# A nanobody against the helical face of a NifU family protein

The target was a NifU family protein from Actinomycetota, possibly a single domain of it. The site lay across helices whose hydrophobic side chains were bordered by charged ones.

Target sequence: MRRQVEETIEVIRPALQADGGDIVLREVDEETGVVTVTLTGACRSCPASSQTLKAGIERIMRDRIDGITEVVNIDDDAFDAARPGAGASVR

Starting nanobody: QVQLQESGGGLVQPGSSLRLSCAASGFTSGILEEHWVRQAPGKGPEWVSSIDSVNGNTNYATSVKGRFSISRDNPSKTLYLQMNSLRPEDSAVYYCAADVPVLHGGPLEEIEYRGQGTQVTVSS

Folding the sequences together gives this model.
Amino acid sequence: MRRQVEETIEVIRPALQADGGDIVLREVDEETGVVTVTLTGACRSCPASSQTLKAGIERIMRDRIDGITEVVNIDDDAFDAARPGAGASVR
Amino acid sequence: QVQLQESGGGLVQPGSSLRLSCAASGFTSGILEEHWVRQAPGKGPEWVSSIDSVNGNTNYATSVKGRFSISRDNPSKTLYLQMNSLRPEDSAVYYCAADVPVLHGGPLEEIEYRGQGTQVTVSS
Repeated sequence: MRRQVEETIEVIRPALQADGGDIVLREVDEETGVVTVTLTGACRSCPASSQTLKAGIERIMRDRIDGITEVVNIDDDAFDAARPGAGASVR
Repeated sequence: QVQLQESGGGLVQPGSSLRLSCAASGFTSGILEEHWVRQAPGKGPEWVSSIDSVNGNTNYATSVKGRFSISRDNPSKTLYLQMNSLRPEDSAVYYCAADVPVLHGGPLEEIEYRGQGTQVTVSS
């Protein structure tokens, strides 16, 4: 399972890179079939785009890898310390 | 640039065999699946066979099962179609094709690259 997930990611990675993004494999849970990835770069900017991209990756994996149930993007959003509103300025 | 180049076609008699080859070059993206499609004069394209790049599964149209065999040599990135027991109805231009993932700033889709084709003619 994990090897085929890695191969599938390498097949799709150049397409993501051509659009200014990338993909990082975080985890493959072989018992549940859940694959955890991080989508980076320009591909992560819109929730609708991220959701559509996740669905496409999931379809590609499920079509060719037995046991895959879901692909999860852990960097869907907003993970971070540098939020606006903590702004240091005036007041 | 991306290229798929077929070779191995020709004029043969019924019952003969031919082996088609398809050399792939210039791909910057990976390939998900490869297939052979044929088109006879005055007809639409007909899918013949496919092979998956990840799991190696092969599939065949019912019209060619048991007579044709698809294979791929991964080191040379060459796709083959072995055609046995050829019949006049197998006469067509045979194209190799590759499905490749692409991103258009939105959904991840698959597009097909197809070669220029090689003519197979089965006639006495």

All structures and binding changes here were computational predictions, not experimental observations. Residues are numbered sequentially along each chain, not by an antibody scheme.

In the starting binder, CDR1 lay against target Val11, and CDR2 gathered around target Arg64. CDR3 covered a hydrophobic stretch including target Ile12, Leu16 and Ile60, and its Glu110 formed a salt bridge with target Arg59.

## CDR2 and the surroundings of target Arg64

The first mutant combined Ser53Leu and Val54Ile in CDR2. Ser53 had no steady contact, while Val54 rested on target Gln4 and Arg64. With both mutations, binding was expected to increase, and the pair became the running best. Leu53 only grazed target Glu7, but Ile54 added target Glu7 and Ile65 to the valine's contacts. The larger side chain may have filled this patch better, though neither mutation was tested alone.

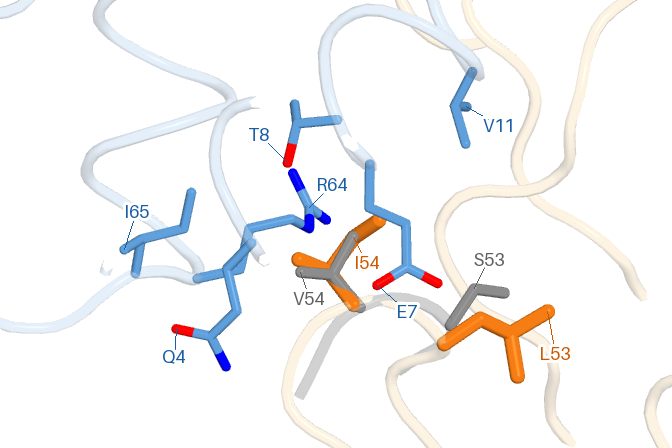
Val54Ile and Ser53Leu near target Gln4, Glu7, Arg64 and Ile65, with old side chains gray, new ones orange and target residues blue. Throughout, dashed lines are the polar contacts of just the one model drawn; the discussion ignores those that don't recur across predictions.

Ser29Gly and Ile54Leu changed that isoleucine and a CDR1 serine that brushed target Val11, Pro14 and Ala15. This pair tended to worsen predicted binding and was dropped. Gly29 only grazed target Pro14, while Leu54 shifted to target Thr8 and Val11, keeping Arg64 but leaving Gln4, Glu7 and Ile65. Side-chain branching may have mattered, as may the flexibility of glycine.

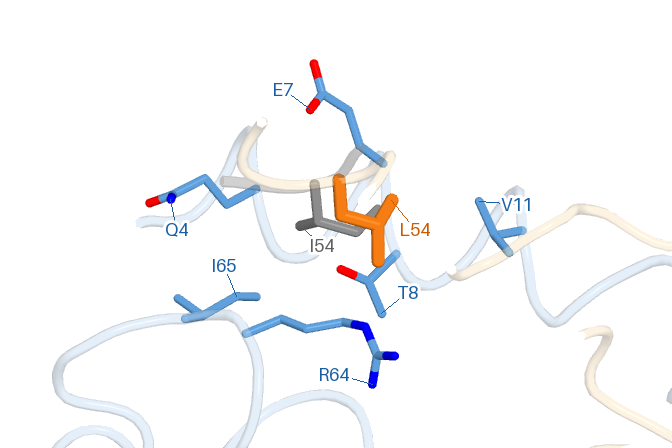
Ile54Leu among target Gln4, Glu7, Thr8, Val11, Arg64 and Ile65.

Ser29Tyr replaced the same peripheral serine, and Asp52Phe replaced CDR2's salt-bridge partner for target Arg64. In this mutant, the modelled interaction was disfavoured. Tyr29 skimmed target Val11, and Phe52 lay against target Asp63 and Arg64. The arginine paired with binder Glu33 instead and lost contact with binder Ile54, suggesting that an aromatic ring was a poor substitute for the original charge pair.

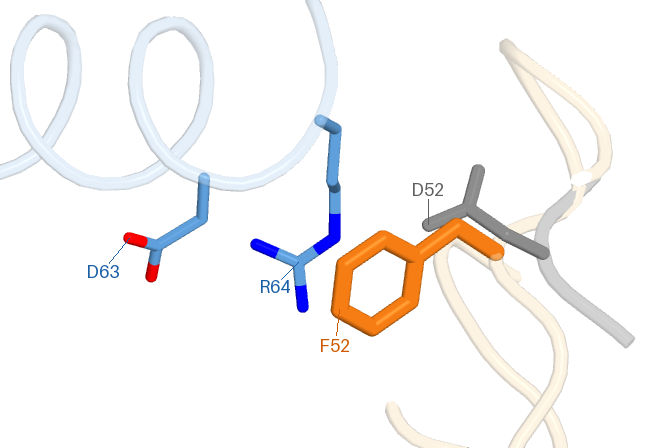
Asp52Phe beside target Asp63 and Arg64.

## CDR3 near target Asp19 and Thr52

Leu103Ser shortened a CDR3 side chain that touched target Leu16, Asp19 and Leu53. Binding was expected to stay level with the running best, which kept its leucine. Ser103 hydrogen-bonded to target Asp19, as did the backbones of binder His104 and Gly105. These polar contacts plausibly made up for the lost hydrophobic packing.

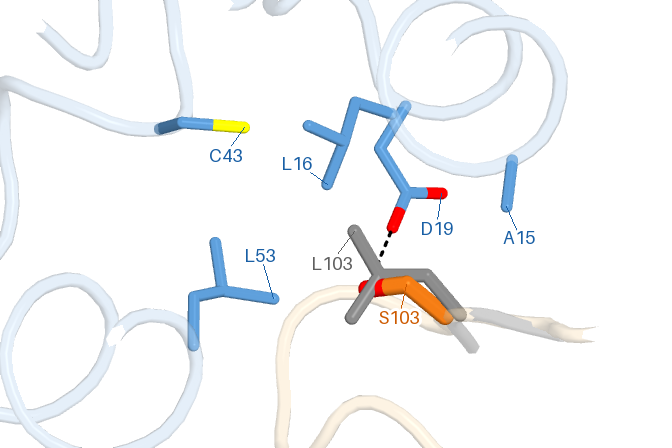
Leu103Ser with target Ala15, Leu16, Asp19 and Leu53.

Further along CDR3, Pro107Ile replaced a proline resting on target Thr52. It improved predicted binding and was carried forward. Ile107 touched the same threonine, so the contacts did not explain the gain; releasing proline's backbone constraint was one possibility.

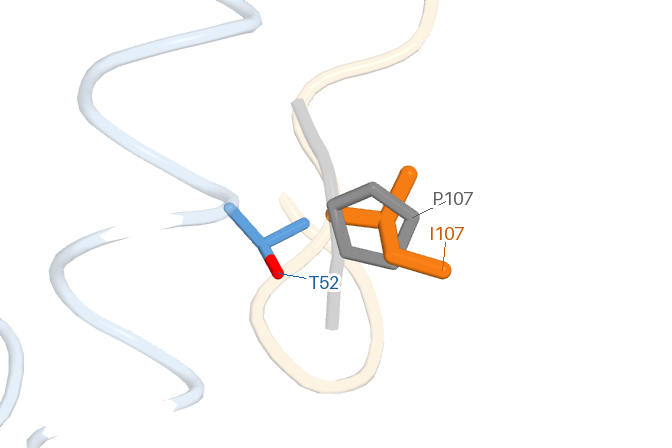
Pro107Ile beside target Thr52.

## The rim and the target's Val11 patch

Thr28Pro altered a CDR1 residue in glancing contact with target Pro14. The computed interaction was essentially unaffected, and the mutation was not kept. Pro28 made the same light contact, as might be expected at a tolerant rim position.

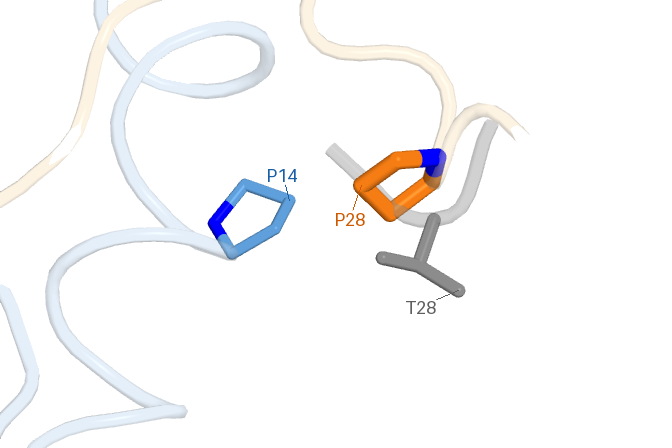
Thr28Pro beside target Pro14.

Thr28Pro then returned with Asp52Ser, which removed the carboxylate facing target Arg64. Once both were in place, binding was expected to fall below the running best. Pro28 still grazed target Pro14, Ser52 had no stable partner, and binder Ile54 left target Gln4. Since the proline alone had been neutral, losing Asp52 was the likelier cause, even with binder Glu33 again pairing with the arginine.

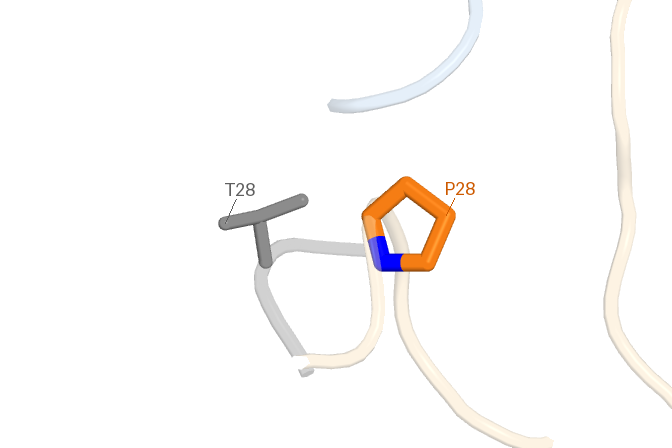
Thr28Pro, with no target residue near enough to be drawn.

Gly30Val and Asp52Glu came next. Gly30 in CDR1 made a backbone-to-backbone hydrogen bond with target Val11, and Asp52 held target Arg64. Predicted binding worsened greatly. The model could not place this binder reliably, so no new contacts could be read. Glutamate preserved the charge, which made crowding by Val30 a reasonable but unproven suspect.

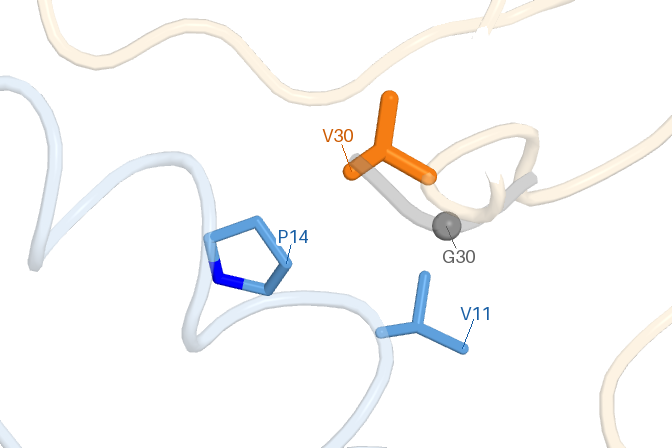
Gly30Val near target Val11 and Pro14.

Ile111Glu put a charge at a CDR3 position with no lasting target contact. The modelled interaction was about the same, and the running best stood. Glu111 found no partner either, presumably lying outside the interface.

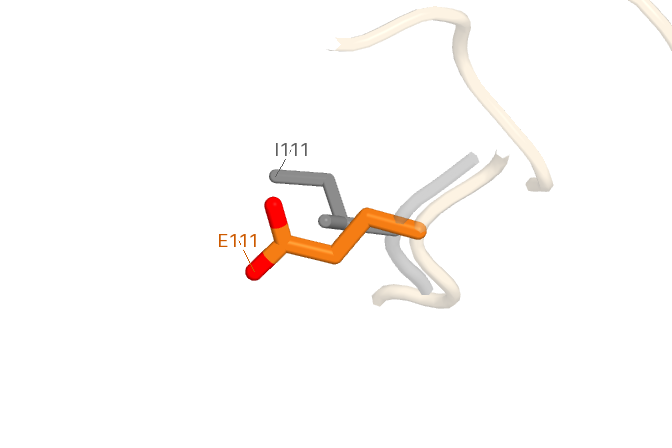
Ile111Glu, with no target residue close enough to show.

Thr28Arg, at the rim by target Pro14, was paired with Leu32Phe, where the CDR1 leucine sat on target Val11, Ile60 and Arg64. Binding was expected to remain level, and neither was retained. Arg28 brushed target Pro14 and Ala15, while Phe32 additionally reached target Thr8 and Ile12. However, target Arg64 traded binder Asp52 and Ile54 for Glu33, so gains and losses may have cancelled.

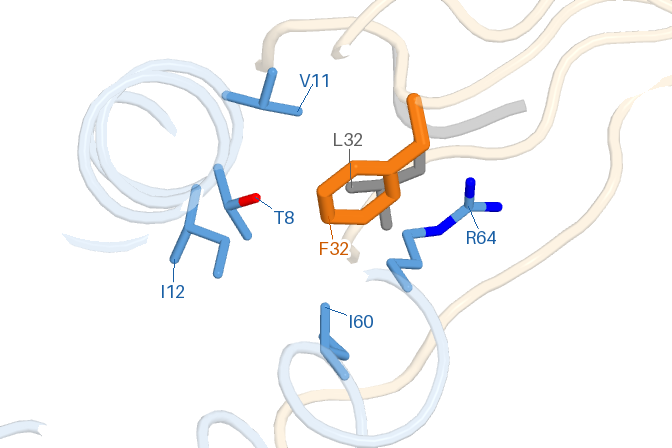
Leu32Phe among target Thr8, Val11, Ile12, Ile60 and Arg64.

Gly30Ala and Leu32Pro changed two CDR1 residues that met target Val11, one through its backbone and one through its side chain. Together they sharply worsened predicted binding. Ala30 merely skimmed target Glu10 and Val11, without the hydrogen bond, and Pro32 kept target Val11 and Arg64 but lost Ile60. Both substitutions restrict the backbone, so either could have distorted the loop.

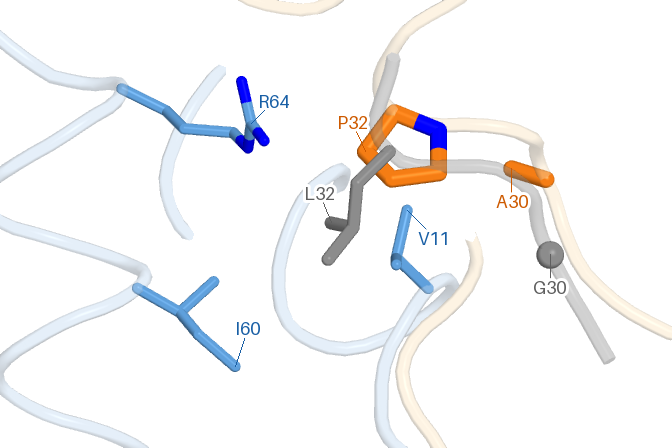
Leu32Pro and Gly30Ala with target Val11, Ile60 and Arg64.

## CDR3 across the target's helices

Leu103Ser reappeared alongside Glu110Val. In the running best, Leu103 lay on target Leu16 and Asp19, while Glu110 by now only grazed target Ile60 and Arg64. Under this pair, the computed interaction was favoured, and both mutations joined the running best.

Val110 settled on target Ile60. Ser103 fitted against target Ala15, Leu16 and Asp19 and hydrogen-bonded to the aspartate, as did the backbones of binder Gly105 and Gly106. Gly106 also bonded to target Thr52, which binder Ile107 no longer covered. The serine alone had been neutral in an earlier design, so the gain may have come from matching valine to a hydrophobic surface, or from the two mutations cooperating.

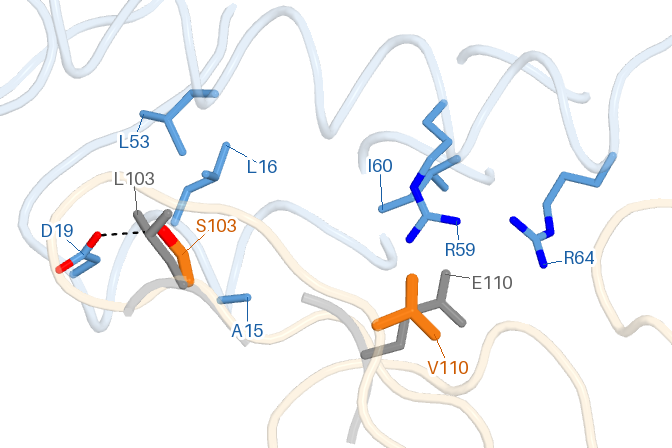
Leu103Ser and Glu110Val with target Ala15, Leu16, Asp19, Arg59 and Ile60.

Gly30Glu and Pro101Gln replaced the glycine bonded to target Val11 and a CDR3 proline lying on target Val11 and Ile12. Binding was expected to decrease steeply. No trustworthy pose emerged, leaving only the inference that longer side chains suited this close approach poorly.

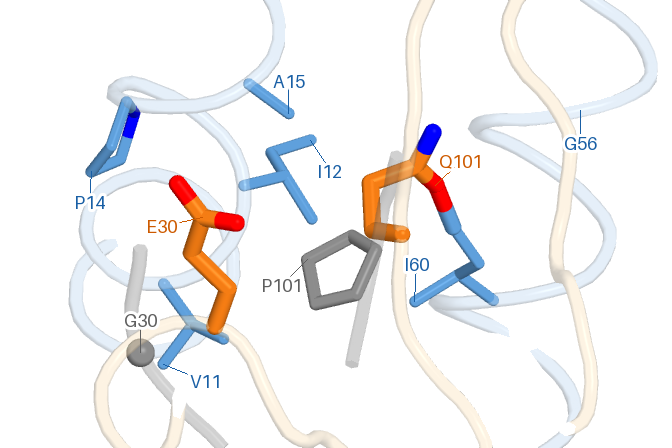
Pro101Gln and Gly30Glu near target Val11, Ile12, Pro14 and Ile60.

## The loops around target Val11, Ile60 and Arg64

Leu32Phe, at the leucine touching target Val11, Ile60 and Arg64, was now combined with Thr58Ile, at a CDR2 position without steady contact. Predicted binding was much worse. Phe32 again added target Thr8 and Ile12, and Ile58 found no partner, while target Arg64 lost its contacts with binder Ile54 and Asn55. Phenylalanine had been tolerated earlier despite also disturbing that arginine, so the contacts did not explain the size of the drop. Ile58 or the altered CDR3 could have contributed.

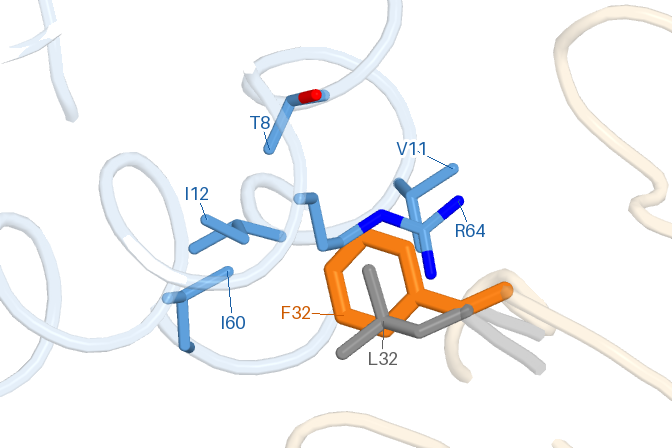
Leu32Phe beside target Thr8, Val11, Ile12, Ile60 and Arg64.

Ile54Ser, on its own, replaced the side chain spanning target Gln4, Glu7 and Arg64. The modelled interaction was strongly disfavoured. Ser54 hydrogen-bonded to the arginine but gave up the packing, and binder Asn55 lost its bond to the arginine's backbone. Although those target residues are polar, their carbon stems apparently offered a surface better served by hydrophobic bulk of isoleucine's shape.

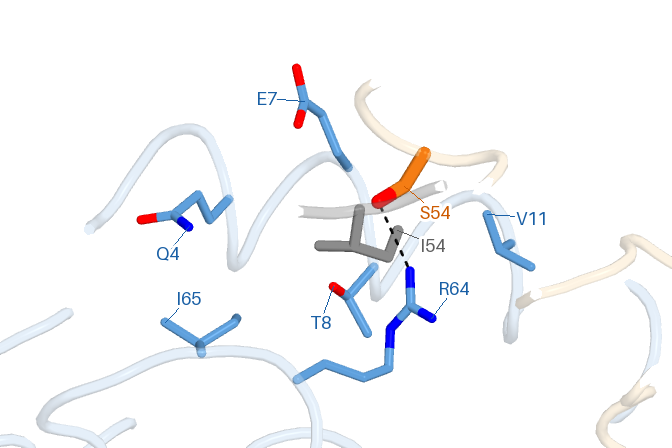
Ile54Ser among target Gln4, Glu7, Arg64 and Ile65.

Gly30Phe and Leu108Phe placed rings at the glycine bonded to target Val11 and at a CDR3 leucine seated on target Ile12, Gly56, Ile57 and Ile60. With these in place, binding was expected to fall far below the running best. Phe30 lay on target Val11 without the hydrogen bond, and Phe108 added target Leu16 and Leu53, but binder Ile54 left target Gln4 and Glu7. Either ring may have pushed the binder out of its close fit.

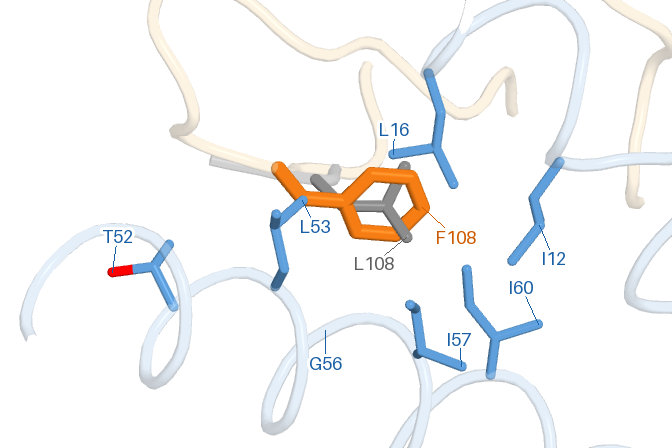
Leu108Phe among target Ile12, Leu16, Leu53, Gly56, Ile57 and Ile60.

Leu32Glu and Ile54Thr replaced the leucine on target Val11, Ile60 and Arg64 and the isoleucine on target Gln4, Glu7 and Arg64. The pair greatly worsened predicted binding. Glu32 formed a salt bridge with the arginine but left target Val11 and Ile60. Thr54 touched target Val11 and hydrogen-bonded to the arginine, while binder Gly30 and Asn55 lost their hydrogen bonds. The new polar contacts probably could not repay the lost packing and the cost of shedding water.

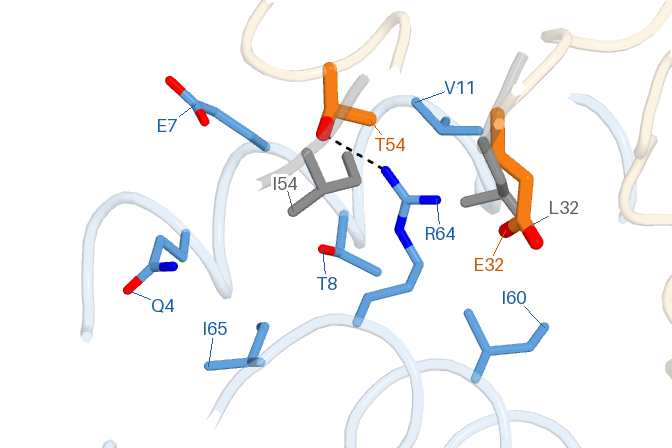
Ile54Thr and Leu32Glu with target Gln4, Glu7, Val11, Ile60 and Arg64.

Gly30Tyr and Pro101Ile revisited the glycine at target Val11 and the proline on target Val11 and Ile12. The computed interaction was heavily disfavoured. Tyr30 rested on target Pro14 and Ile101 gained target Ile60, while binder Leu108 lost target Ile12 and Gly56. Added bulk at either position could have displaced CDR3.

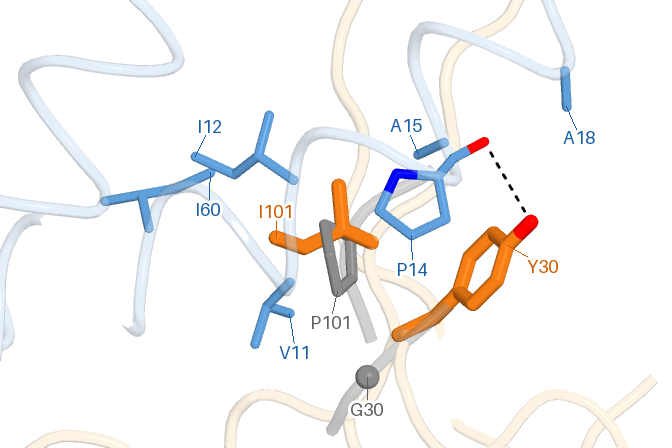
Pro101Ile and Gly30Tyr near target Val11, Ile12, Pro14 and Ile60.

Ser29Leu enlarged the serine that brushed target Val11, Pro14 and Ala15. Binding was expected to stay level, and the mutation was not kept. Leu29 only skimmed target Pro14 and Ala15. Binder Gly30 lost its hydrogen bond without evident cost, suggesting that its small size or flexibility mattered more than that bond.

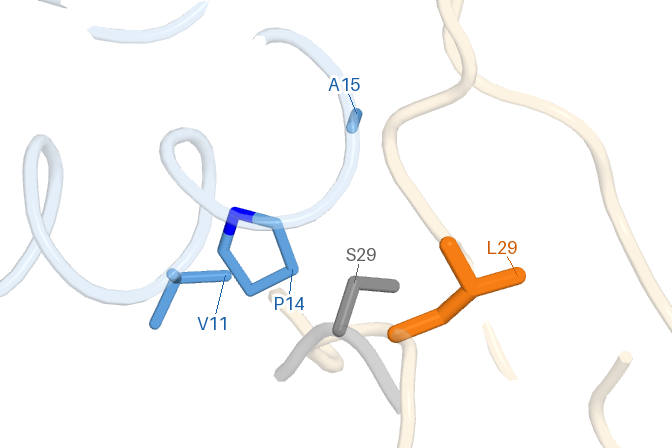
Ser29Leu beside target Val11, Pro14 and Ala15.

## The interface as a whole

The best design overall carried Ser53Leu, Val54Ile, Leu103Ser, Pro107Ile and Glu110Val. It was predicted to bind far better than the starting nanobody, with moderate confidence in the modelled interface.

Final nanobody: QVQLQESGGGLVQPGSSLRLSCAASGFTSGILEEHWVRQAPGKGPEWVSSIDLINGNTNYATSVKGRFSISRDNPSKTLYLQMNSLRPEDSAVYYCAADVPVSHGGILEVIEYRGQGTQVTVSS

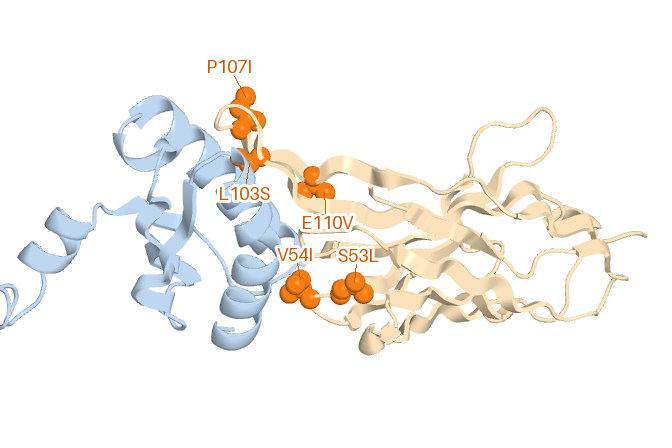
The final complex, with the target pale blue, the binder pale orange and the side chains that differ from the start as orange spheres.

Against target Val11, Ile12 and Ile60, the predictions favoured a close hydrophobic fit from binder Leu32, Pro101, Leu108 and Val110, with glycine at position 30. Every mutant replacing that glycine fared far worse, although each carried a second mutation. Around target Arg64, they favoured binder Asp52 for its charge and Ile54 for its shape, with Asn55 bonding to the arginine's backbone. At target Asp19, binder Ser103 and the neighbouring glycine backbones supplied hydrogen bonds, though the serine brought a gain only in company with Val110. Binder Ile107 was preferred to proline for no clear reason, and positions 28, 29 and 111 tolerated single changes. The predictions argued against adding a side chain at binder position 30, removing Asp52, or trading the hydrophobic packing at positions 32 and 54 for polar contacts.